The target is UPF0201 protein FFONT_1142, from Thermoprotei.

Target sequence: MEIPVKPTESEKNLALLVEKIMEPEEIYSEDLGIEKKIVARSKCISSLKKMHYLLRSERILDSARRYLKEGVADKMIVVMLHKQALAAGRISFVSEERESPLGAVKLYIYHDNPHDVIDWLAPPTRKGRPVFERGVPEPDCY

Starting minibinder sequence: MKTKEELIREAREALEESPKSDSEEEVKAKLRKIIAGYPDVVTPRRARNLLLIFIHLWRRRRQ

Predicted starting complex, target first:
Amino acid sequence: MEIPVKPTESEKNLALLVEKIMEPEEIYSEDLGIEKKIVARSKCISSLKKMHYLLRSERILDSARRYLKEGVADKMIVVMLHKQALAAGRISFVSEERESPLGAVKLYIYHDNPHDVIDWLAPPTRKGRPVFERGVPEPDCY
Amino acid sequence: MKTKEELIREAREALEESPKSDSEEEVKAKLRKIIAGYPDVVTPRRARNLLLIFIHLWRRRRQ
């Protein structure tokens, strides 16, 4: 998970956004001169249990599934989230960096079977309800 | 006929063969050129996501 840090923003406050989505094993800042970001990592897909819950409580499974599927390349998934919406405790997907004022939150997910991860996070729905629920795909951790 | 699988393979090979002297912007330019060779395979949104993924992978290999 990567969160851009603008000069007017607090790194400590932005780091708190990580725990709204995931349980990090490490969290640090990177200063690349022209950009600064908070980086949070976990080896395990199950670290995304908070995201799994929020997608259901916000009733955005159809939208999430669409964004996740469009974000697949090779064994990776990328999605971008609205930073200020996440600060308010809501998941809001964006398709371009500029749709999120002060930059978009990026979530990168690696798995041998990325479509199984998508089926875990955001299964297909009928009348707003998931057609099925599955557990975290194996392997959970790398 | 060009496929998404060929696009992904070509992009991965370009990253593996990228010299250490390449800047991030040079790698982005190479990837954009590759993606431009597959106009009927990806939408603009998917193309942006592909770029994000392969730049992320490139950064990780350099750490």
């Amino acid at each position: 998970m990567e969160i851009p840090v603008k000069p007017t923003e607090s790194e400590k406050n932005l780091a708190l956004l990580v725990e709204k989505i995931m349980e990090p094993e490490e969290i640090y800042s990177e200063d690349l001169g022209i950009e600064k970001k908070i980086v949070a990592r976990s080896k395990c897909i199950s670290s995304l249990k908070k995201m799994h819950y929020l997608l259901r409580s916000e009733r955005i499974l159809d939208s999430a599934r669409r964004y996740l599927k469009e974000g697949v390349a090779d064994k990776m998934i990328v999605v971008m989230l609205h930073k200020q919406a996440l600060a308010a405790g809501r998941i809001s997907f964006v398709s371009e960096e500029r749709e999120s004022p002060l930059g978009a939150v990026k979530l990168y997910i690696y798995h041998d079977n990325p479509h199984d991860v998508i089926d875990w996070l955001a299964p297909p729905t009928r009348k707003g309800r998931p057609v099925f629920e599955r557990g975290v795909p194996e392997p959970d951790c790398y | 006929m060009k496929t998404k699988e060929e696009l992904i393979r070509e992009a991965r090979e370009a990253l593996e063969e990228s010299p250490k002297s390449d800047s991030e912007e040079e790698v982005k330019a190479k990837l954009r050129k590759i993606i431009a060779g597959y106009p009927d395979v990806v939408t603009p949104r998917r193309a942006r996501n592909l770029l994000l993924i392969f730049i992320h992978l490139w950064r990780r290999r350099r750490q």

All structures here are computed, and every effect on binding is a prediction drawn from them rather than a measurement.

The first design substitutes Arg46Tyr in the binder's third helix, where the arginine hydrogen-bonds to the backbone of target Lys69 and rests against target Glu70. If we introduce it, we see looser predicted binding, so the starting design remains the current lead. The tyrosine only grazes target Val72 and Ala73. Binder Leu52 also shifts from target Met80 to Lys106, and binder Arg45 loses its packing against target Glu70. A rigid ring probably cannot replace arginine's flexible reach to a backbone carbonyl.

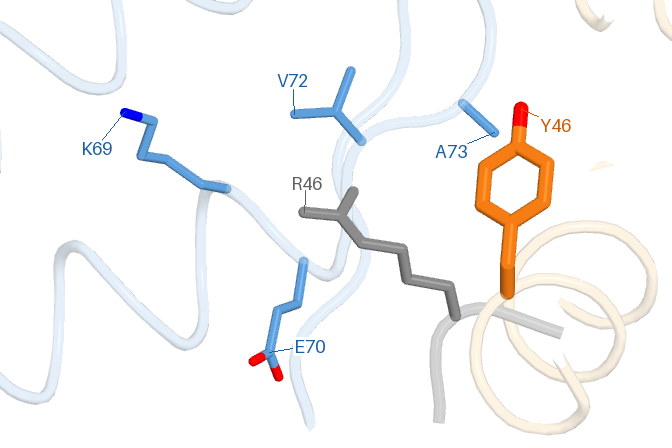
Arg46Tyr near target Lys69, Glu70, Val72 and Ala73, with the old side chain in gray, the new one in orange and target residues in blue. Dashes in these pictures mark polar contacts in a single prediction; only those that persist from model to model count as bonds in the text.

The next design combines Ser18Ala, Leu31Met and Arg46Glu. Binder Ser18, in a loop, and Leu31, in the second helix, have no lasting target contacts, while Arg46 engages target Lys69 and Glu70. The substitutions leave a weaker binder by prediction and are dropped. Glu46 hardly reaches target Glu70, and a new salt bridge from binder Arg59 to target Glu2 does not compensate. Position 46 is the likeliest cause, since glutamate cannot donate the lost hydrogen bond and brings negative charge toward an acid.

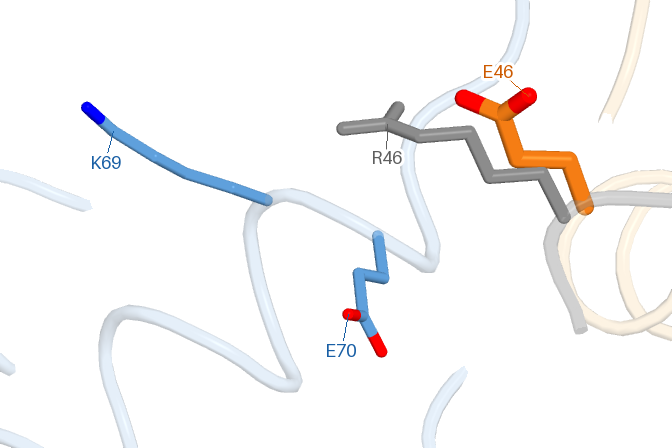
Arg46Glu beside target Lys69 and Glu70.

Arg45His and Ile53Ser both alter the third helix. Binder Arg45 forms a salt bridge with target Glu70 and leans on Ser95, close to the like-charged Arg66. Binder Ile53 sits against target Ala73, Met76 and Val78. Compared with the current lead, the variant's predicted binding is judged far worse, and it is discarded. No reliable bound arrangement emerges. A small polar serine would leave that hydrophobic patch poorly covered, although the histidine may share the blame.

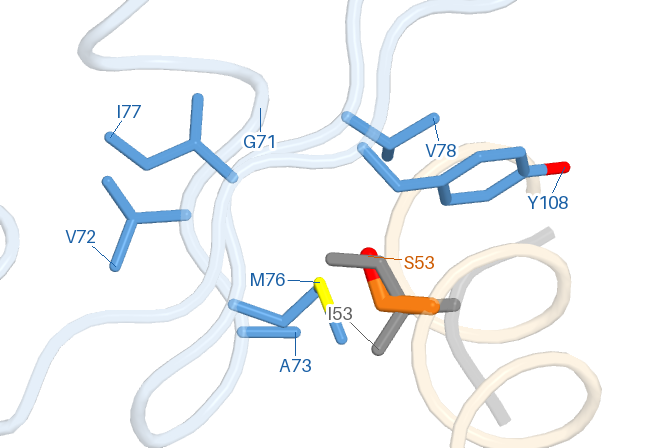
Ile53Ser with target residues including Ala73, Met76 and Val78.

Another design brings together Ile8His, Ile53Phe and Gln63Lys. Binder Ile8, in the first helix, touches target Asp74, Ile53 covers the hydrophobic patch, and the terminal Gln63 hydrogen-bonds to target Glu30. With these introduced, we see much looser predicted binding and keep the current lead. The model cannot place the binder with confidence. Phenylalanine is hydrophobic but may be too bulky for position 53, though its effect cannot be separated from the other substitutions.

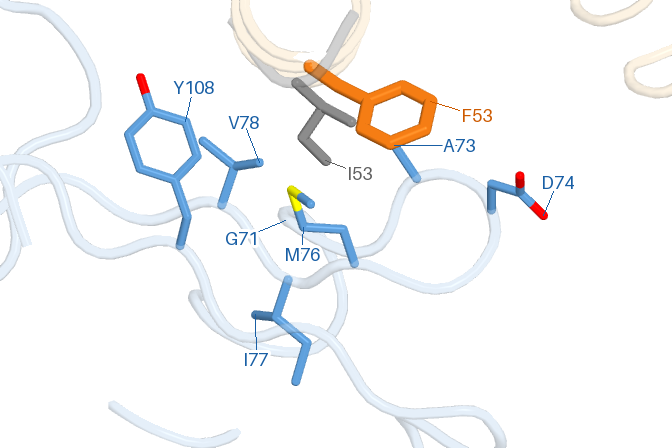
Ile53Phe with target residues including Ala73, Asp74, Met76 and Val78.

Asn49Asp changes a third-helix residue that hydrogen-bonds to the backbone of target Glu70 and lies against Gly71 and Val78. It leaves a far weaker binder in the prediction and is not kept. The complex has no dependable pose. Because the two side chains are nearly the same shape, chemistry is the likely explanation: asparagine's amide can donate a hydrogen bond to a carbonyl, whereas aspartate cannot, and its charge would be costly to bury.

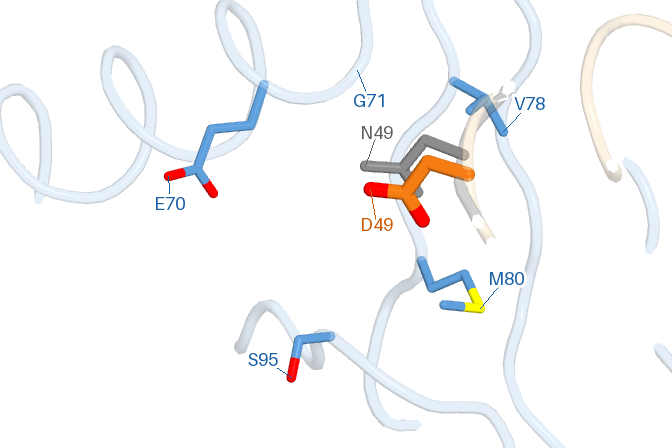
Asn49Asp laid onto the earlier design's pose, with target Glu70, Gly71, Val78, Met80 and Ser95.

Leu50Phe comes paired with Ile53Leu. Binder Leu50, also in the third helix, just brushes target Ala73, while Ile53 contacts target Ala73, Met76 and Val78. Against the current lead, modeled binding is judged far worse, and the pair is dropped. The binder's placement is uncertain. Leucine has isoleucine's size but branches farther from the backbone, so it may fit the patch poorly. Alternatively, a large ring at position 50 may crowd the target loop carrying Ala73.

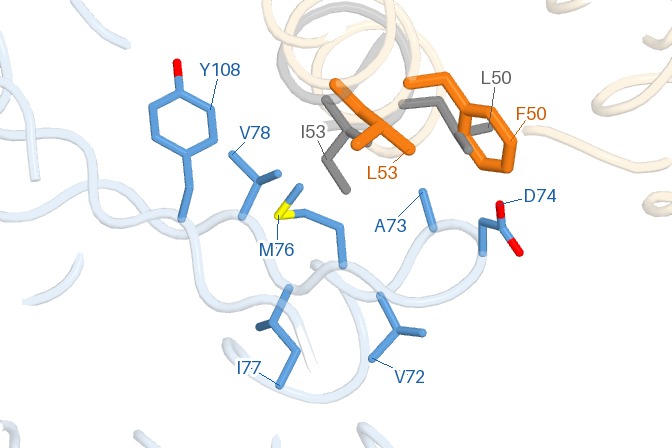
Ile53Leu and Leu50Phe with target residues including Val72, Ala73, Met76 and Val78.

The following design carries Arg45Glu, Arg46Glu and Leu52Phe. Both binder arginines contact target Glu70, and Leu52, farther along the helix, rests on target Val78 and Met80. If we introduce these, we see much looser predicted binding, so none is retained. No trustworthy complex forms in the model. Placing two acids beside target Glu70 plausibly turns attraction into repulsion, and the larger ring at position 52 may add to the cost.

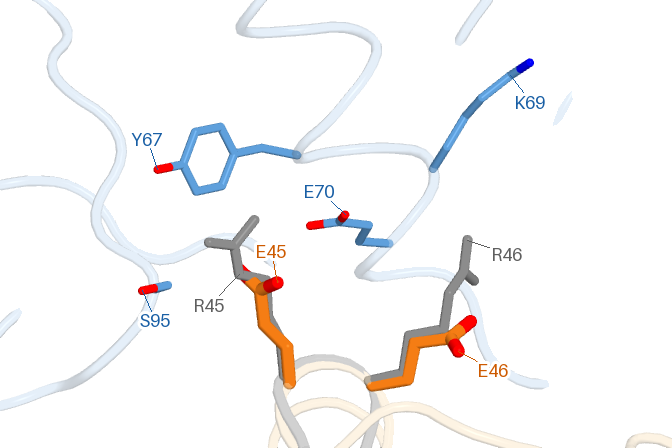
Arg45Glu and Arg46Glu laid onto the earlier design's pose, with target Tyr67, Lys69, Glu70 and Ser95.

His56Leu replaces a third-helix histidine that lies against Tyr108, on a target strand. The substitution leaves a much weaker predicted binder and is set aside. With no convincing pose, there are no new contacts to inspect. Histidine's flat, polar ring may suit the tyrosine and its surroundings in a way that a branched aliphatic side chain does not.

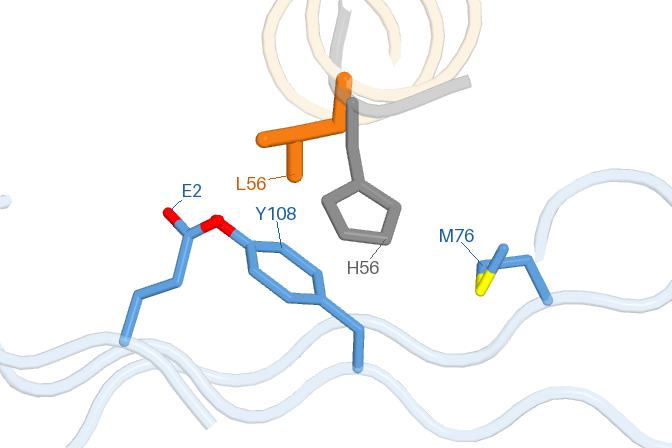
His56Leu near target Glu2, Met76 and Tyr108.

Lys4Phe sits in the binder's first helix, where the lysine has no persistent contact with the target. Set against the current lead, its predicted binding is judged better, and it becomes the new lead. The phenylalanine lightly touches target Val72 and Ala73, and binder Arg46 gains a hydrogen bond to the backbone of target Val72. The ring probably extends the nonpolar edge of the interface and helps settle the binder against this loop.

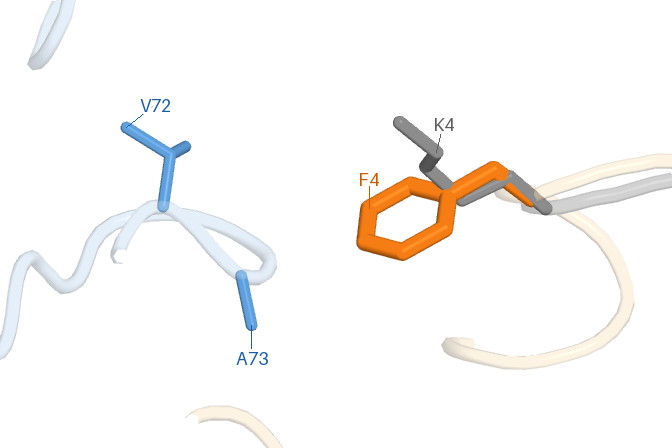
Lys4Phe beside target Val72 and Ala73.

Met1Gly, Lys20His and Leu50Thr arrive together. Binder Met1 and Lys20 are loop residues without stable target contacts, and Leu50 only skims target Ala73. With these in place, we see tighter predicted binding, and all are carried forward. Gly1 and His20 make no lasting contact, but Thr50 now sits properly against target Ala73. Binder Arg45 gains a hydrogen bond to target Ser95, while binder Leu52 and His56 reach target Lys106 and Met76, respectively. The smaller threonine may let the helix seat more closely, though it is not tested alone.

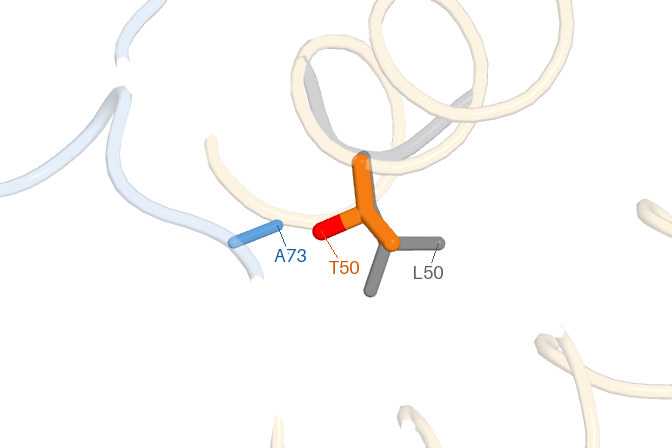
Leu50Thr beside target Ala73.

Next come Ile8Leu, Ile53Thr and Arg59Leu. In the current lead, binder Ile8 touches target Ala73 and Asp74, Ile53 covers target Ala73, Met76, Ile77 and Val78, and Arg59, late in the third helix, lies near the like-charged target Lys37. The substitutions leave a far weaker binder by prediction and are dropped. Leu8 keeps its partners and Leu59 has none, while Thr53 loses target Ile77 and Val78. The packing that binder Thr50, Leu52 and His56 had just gained also disappears, despite new polar links to target Glu2 and Glu30. Threonine branches like isoleucine but is probably too short and polar here.

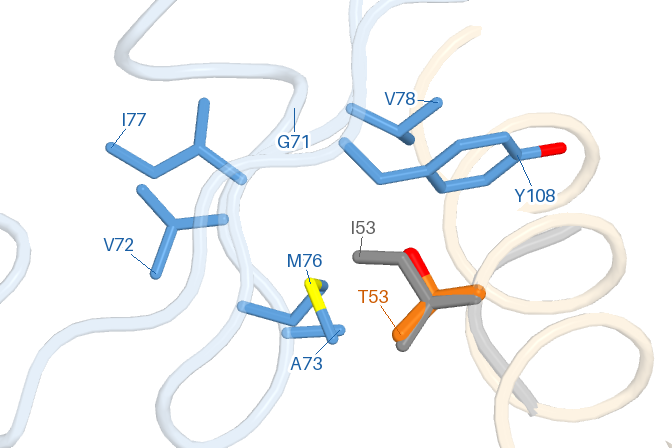
Ile53Thr with target residues including Ala73, Met76, Ile77 and Val78.

Leu52Gln alters a binder residue that rests on target Val78, Met80 and Lys106. Compared with the current lead, its computed binding is judged worse, so leucine stays. The glutamine keeps target Val78 and Lys106 and adds a hydrogen bond to Tyr108, but loses Met80. A new hydrogen bond apparently does not repay the cost of putting a polar amide on a largely nonpolar surface.

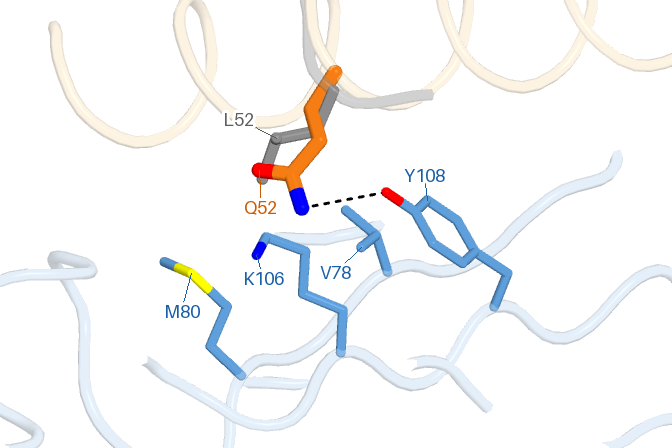
Leu52Gln with target Val78, Met80, Lys106 and Tyr108.

Glu10Arg reverses a charge in the binder's first helix, at a position with no regular target contact. If we introduce it, we see steady predicted binding, and the current lead stands. The arginine finds no partner either, which suggests that charge this far from the target matters little.

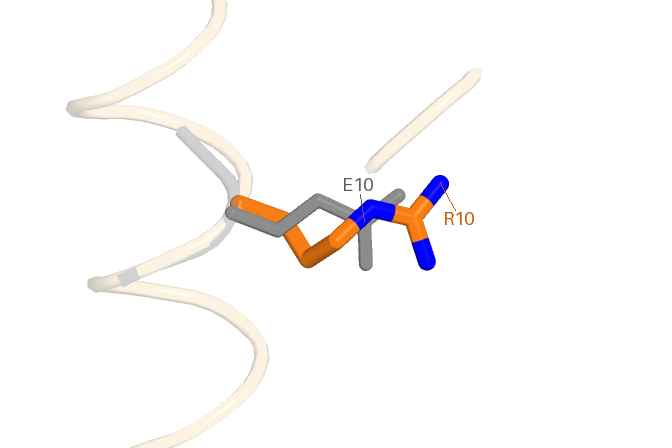
Glu10Arg, with no target residue close enough to be drawn.

Arg60Gln lies near the end of the third helix, where the binder's arginine approaches the positive charge of target Arg41. It leaves an about equally good binder in the prediction and is not adopted. The glutamine replaces the like-charge pairing with a hydrogen bond to target Arg41. That looks favorable, but water may already soften such interactions at the edge of the interface.

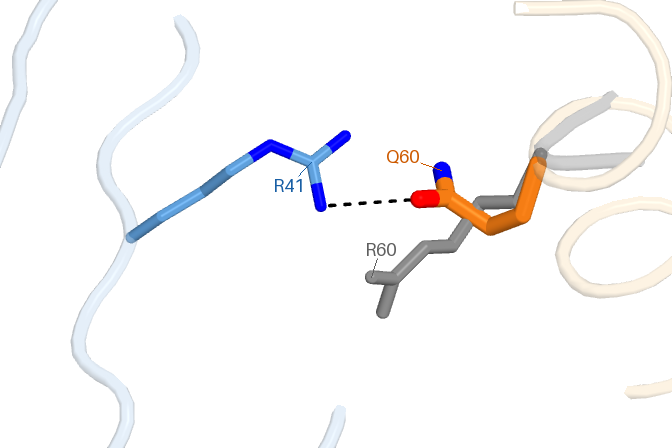
Arg60Gln beside target Arg41.

Leu52Phe now appears alone, replacing the leucine that contacts target Val78, Met80 and Lys106. Against the current lead, its predicted binding is judged worse, and it is discarded. The ring keeps target Met80 and Lys106 but loses Val78. Binder Arg46 also loses its bond to the target Val72 backbone, and binder Arg48 its packing against target Glu96. Together with the glutamine result, this suggests that position 52 needs leucine's shape as well as its nonpolar character.

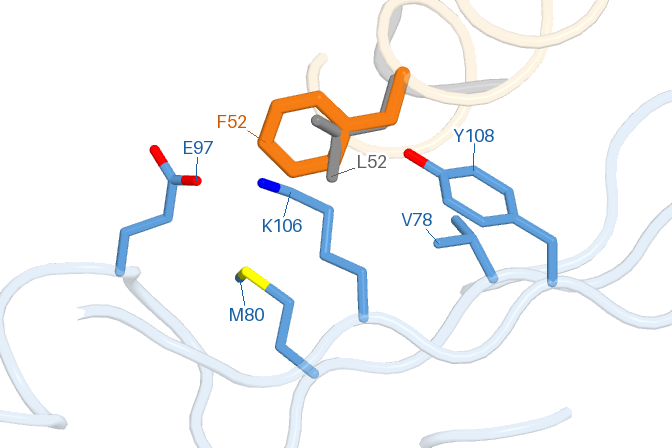
Leu52Phe with target Val78, Met80, Glu97, Lys106 and Tyr108.

Arg48Tyr changes a third-helix residue that lies along target Glu96 and forms a salt bridge with it. With this substitution, we see essentially steady predicted binding, and the lead keeps its arginine. The tyrosine turns to target Met80 instead. Nonpolar contact seems to offset the lost charge pair, so this position can apparently serve in either way.

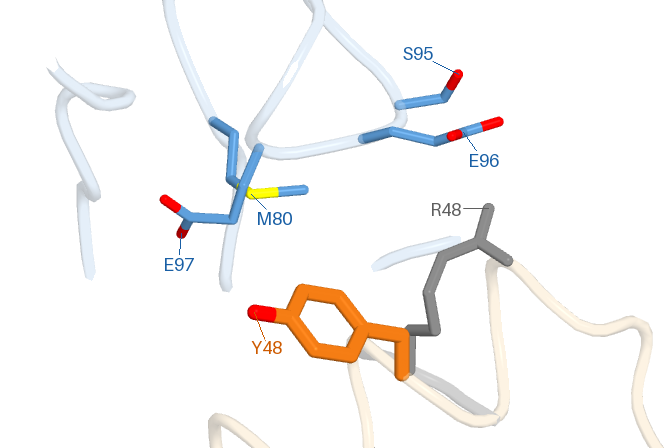
Arg48Tyr with target Met80, Ser95, Glu96 and Glu97.

Arg46Gln is combined with Ile53Gln. Binder Arg46 hydrogen-bonds to the backbone of target Val72, and Ile53 spans target Ala73, Met76, Ile77 and Val78. The pair leaves a much weaker predicted binder and is dropped. The model finds no secure placement. A polar amide on the hydrophobic patch is a likely cause, and the shorter side chain at position 46 may also fail to reach the target backbone.

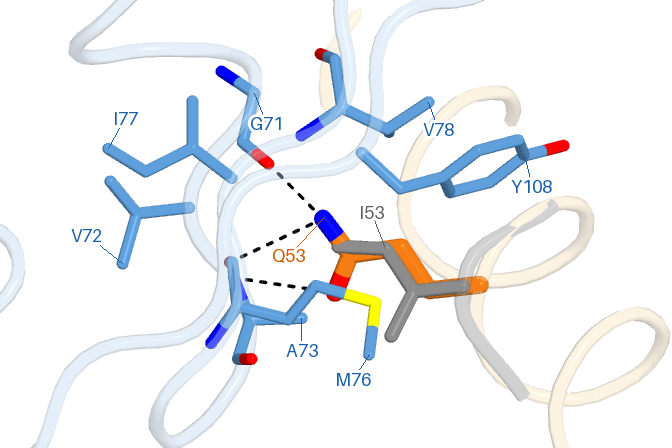
Ile53Gln with target residues including Ala73, Met76, Ile77 and Val78.

Arg45Met comes with Leu57Ile, both in the third helix. Binder Arg45 has a salt bridge to target Glu70 and a hydrogen bond to Ser95, while Leu57 rests on target Met76. Compared with the current lead, predicted binding is judged better, and this design takes over. Met45 lies against target Tyr67, Glu70 and Ser95, whereas Ile57 only grazes Met76. Binder Thr43 gains a hydrogen bond to target Glu70, and binder Arg59 regains a salt bridge to target Glu35, which also lies near the like-charged binder Glu24. Methionine plausibly keeps arginine's flexible reach while adding nonpolar contact, although neither substitution is isolated.

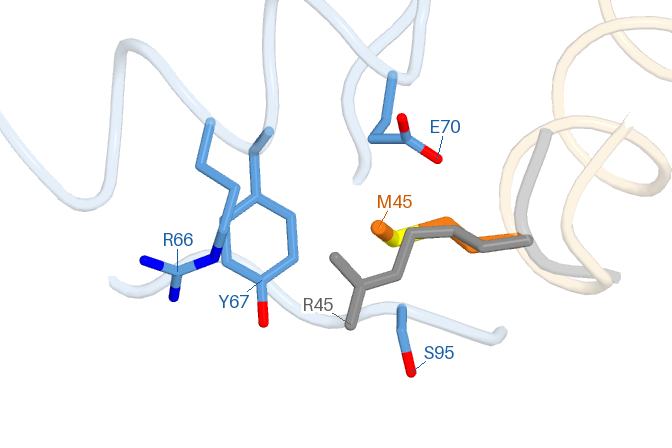
Arg45Met with target Arg66, Tyr67, Glu70 and Ser95.

Phe4Leu, Asn49Tyr and Gln63Arg are applied to this lead. Binder Phe4 rests on target Ala73, Asn49 bonds to the target Glu70 backbone beside Gly71 and Val78, and Gln63 hydrogen-bonds to target Glu30 and Arg41. If we introduce them, we see much looser predicted binding, and none is kept. Leu4 loses contact, Arg63 faces the like charge of target Arg41, and binder Arg59 loses its salt bridge. Tyr49 spreads to target Met80 and Ser95 and bonds to the Val94 backbone, but gives up the bond to Glu70. Its broader contact may be a poor trade for asparagine's precise fit, though every substitution here could contribute.

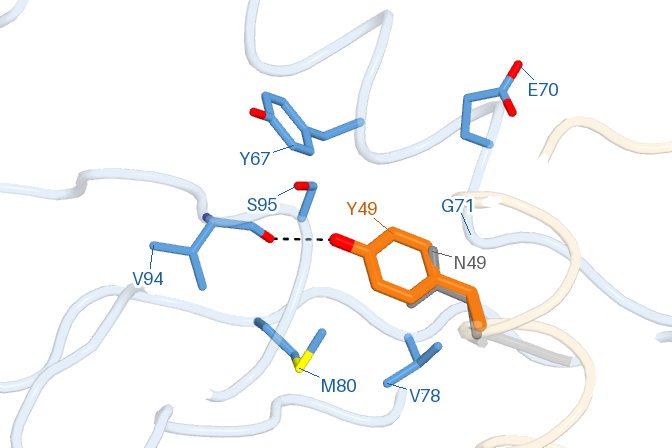
Asn49Tyr with target residues including Glu70, Gly71, Val78, Met80, Val94 and Ser95.

The best design overall carries Met1Gly, Lys4Phe, Lys20His, Arg45Met, Leu50Thr and Leu57Ile. It is predicted to bind far better than the starting design, with a confidently modeled interface.

Final sequence: GKTFEELIREAREALEESPHSDSEEEVKAKLRKIIAGYPDVVTPMRARNTLLIFIHIWRRRRQ

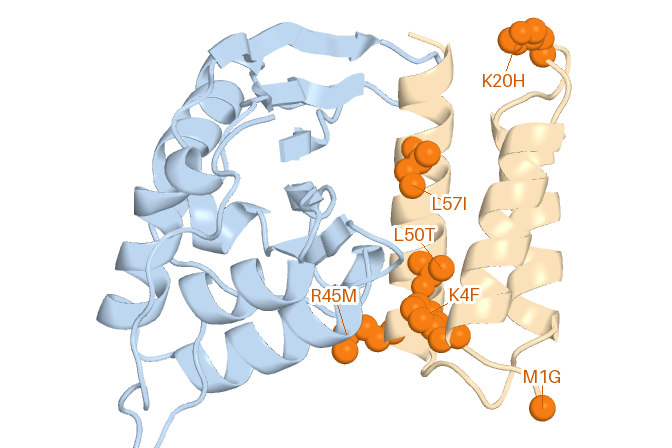
The whole final complex, with the target in pale blue, the binder in pale orange and the side chains that differ from the start as orange spheres.

For this target, the predictions favor a binder whose third helix fits closely over the nonpolar surface of target Ala73, Met76, Ile77, Val78 and Met80. Binder position 49 favors asparagine's small, neutral hydrogen-bond donor, position 52 a leucine, and position 56 a histidine beside target Tyr108. Position 53 appears to need isoleucine: every design replacing it fares far worse, although each also carries other substitutions. Arginine at position 46 supplies a long donor for the target backbone.

Around that core, the predictions favor phenylalanine at binder position 4 and, with less certainty about individual credit, a compact threonine at 50 and a flexible, nonpolar methionine at 45. Binder positions 10, 48 and 60 tolerate the substitutions tried. The changes to avoid are acids near target Glu70, polar or bulky replacements at binder positions 52 and 53, and giving up a close fit or a backbone hydrogen bond simply to gain new contacts.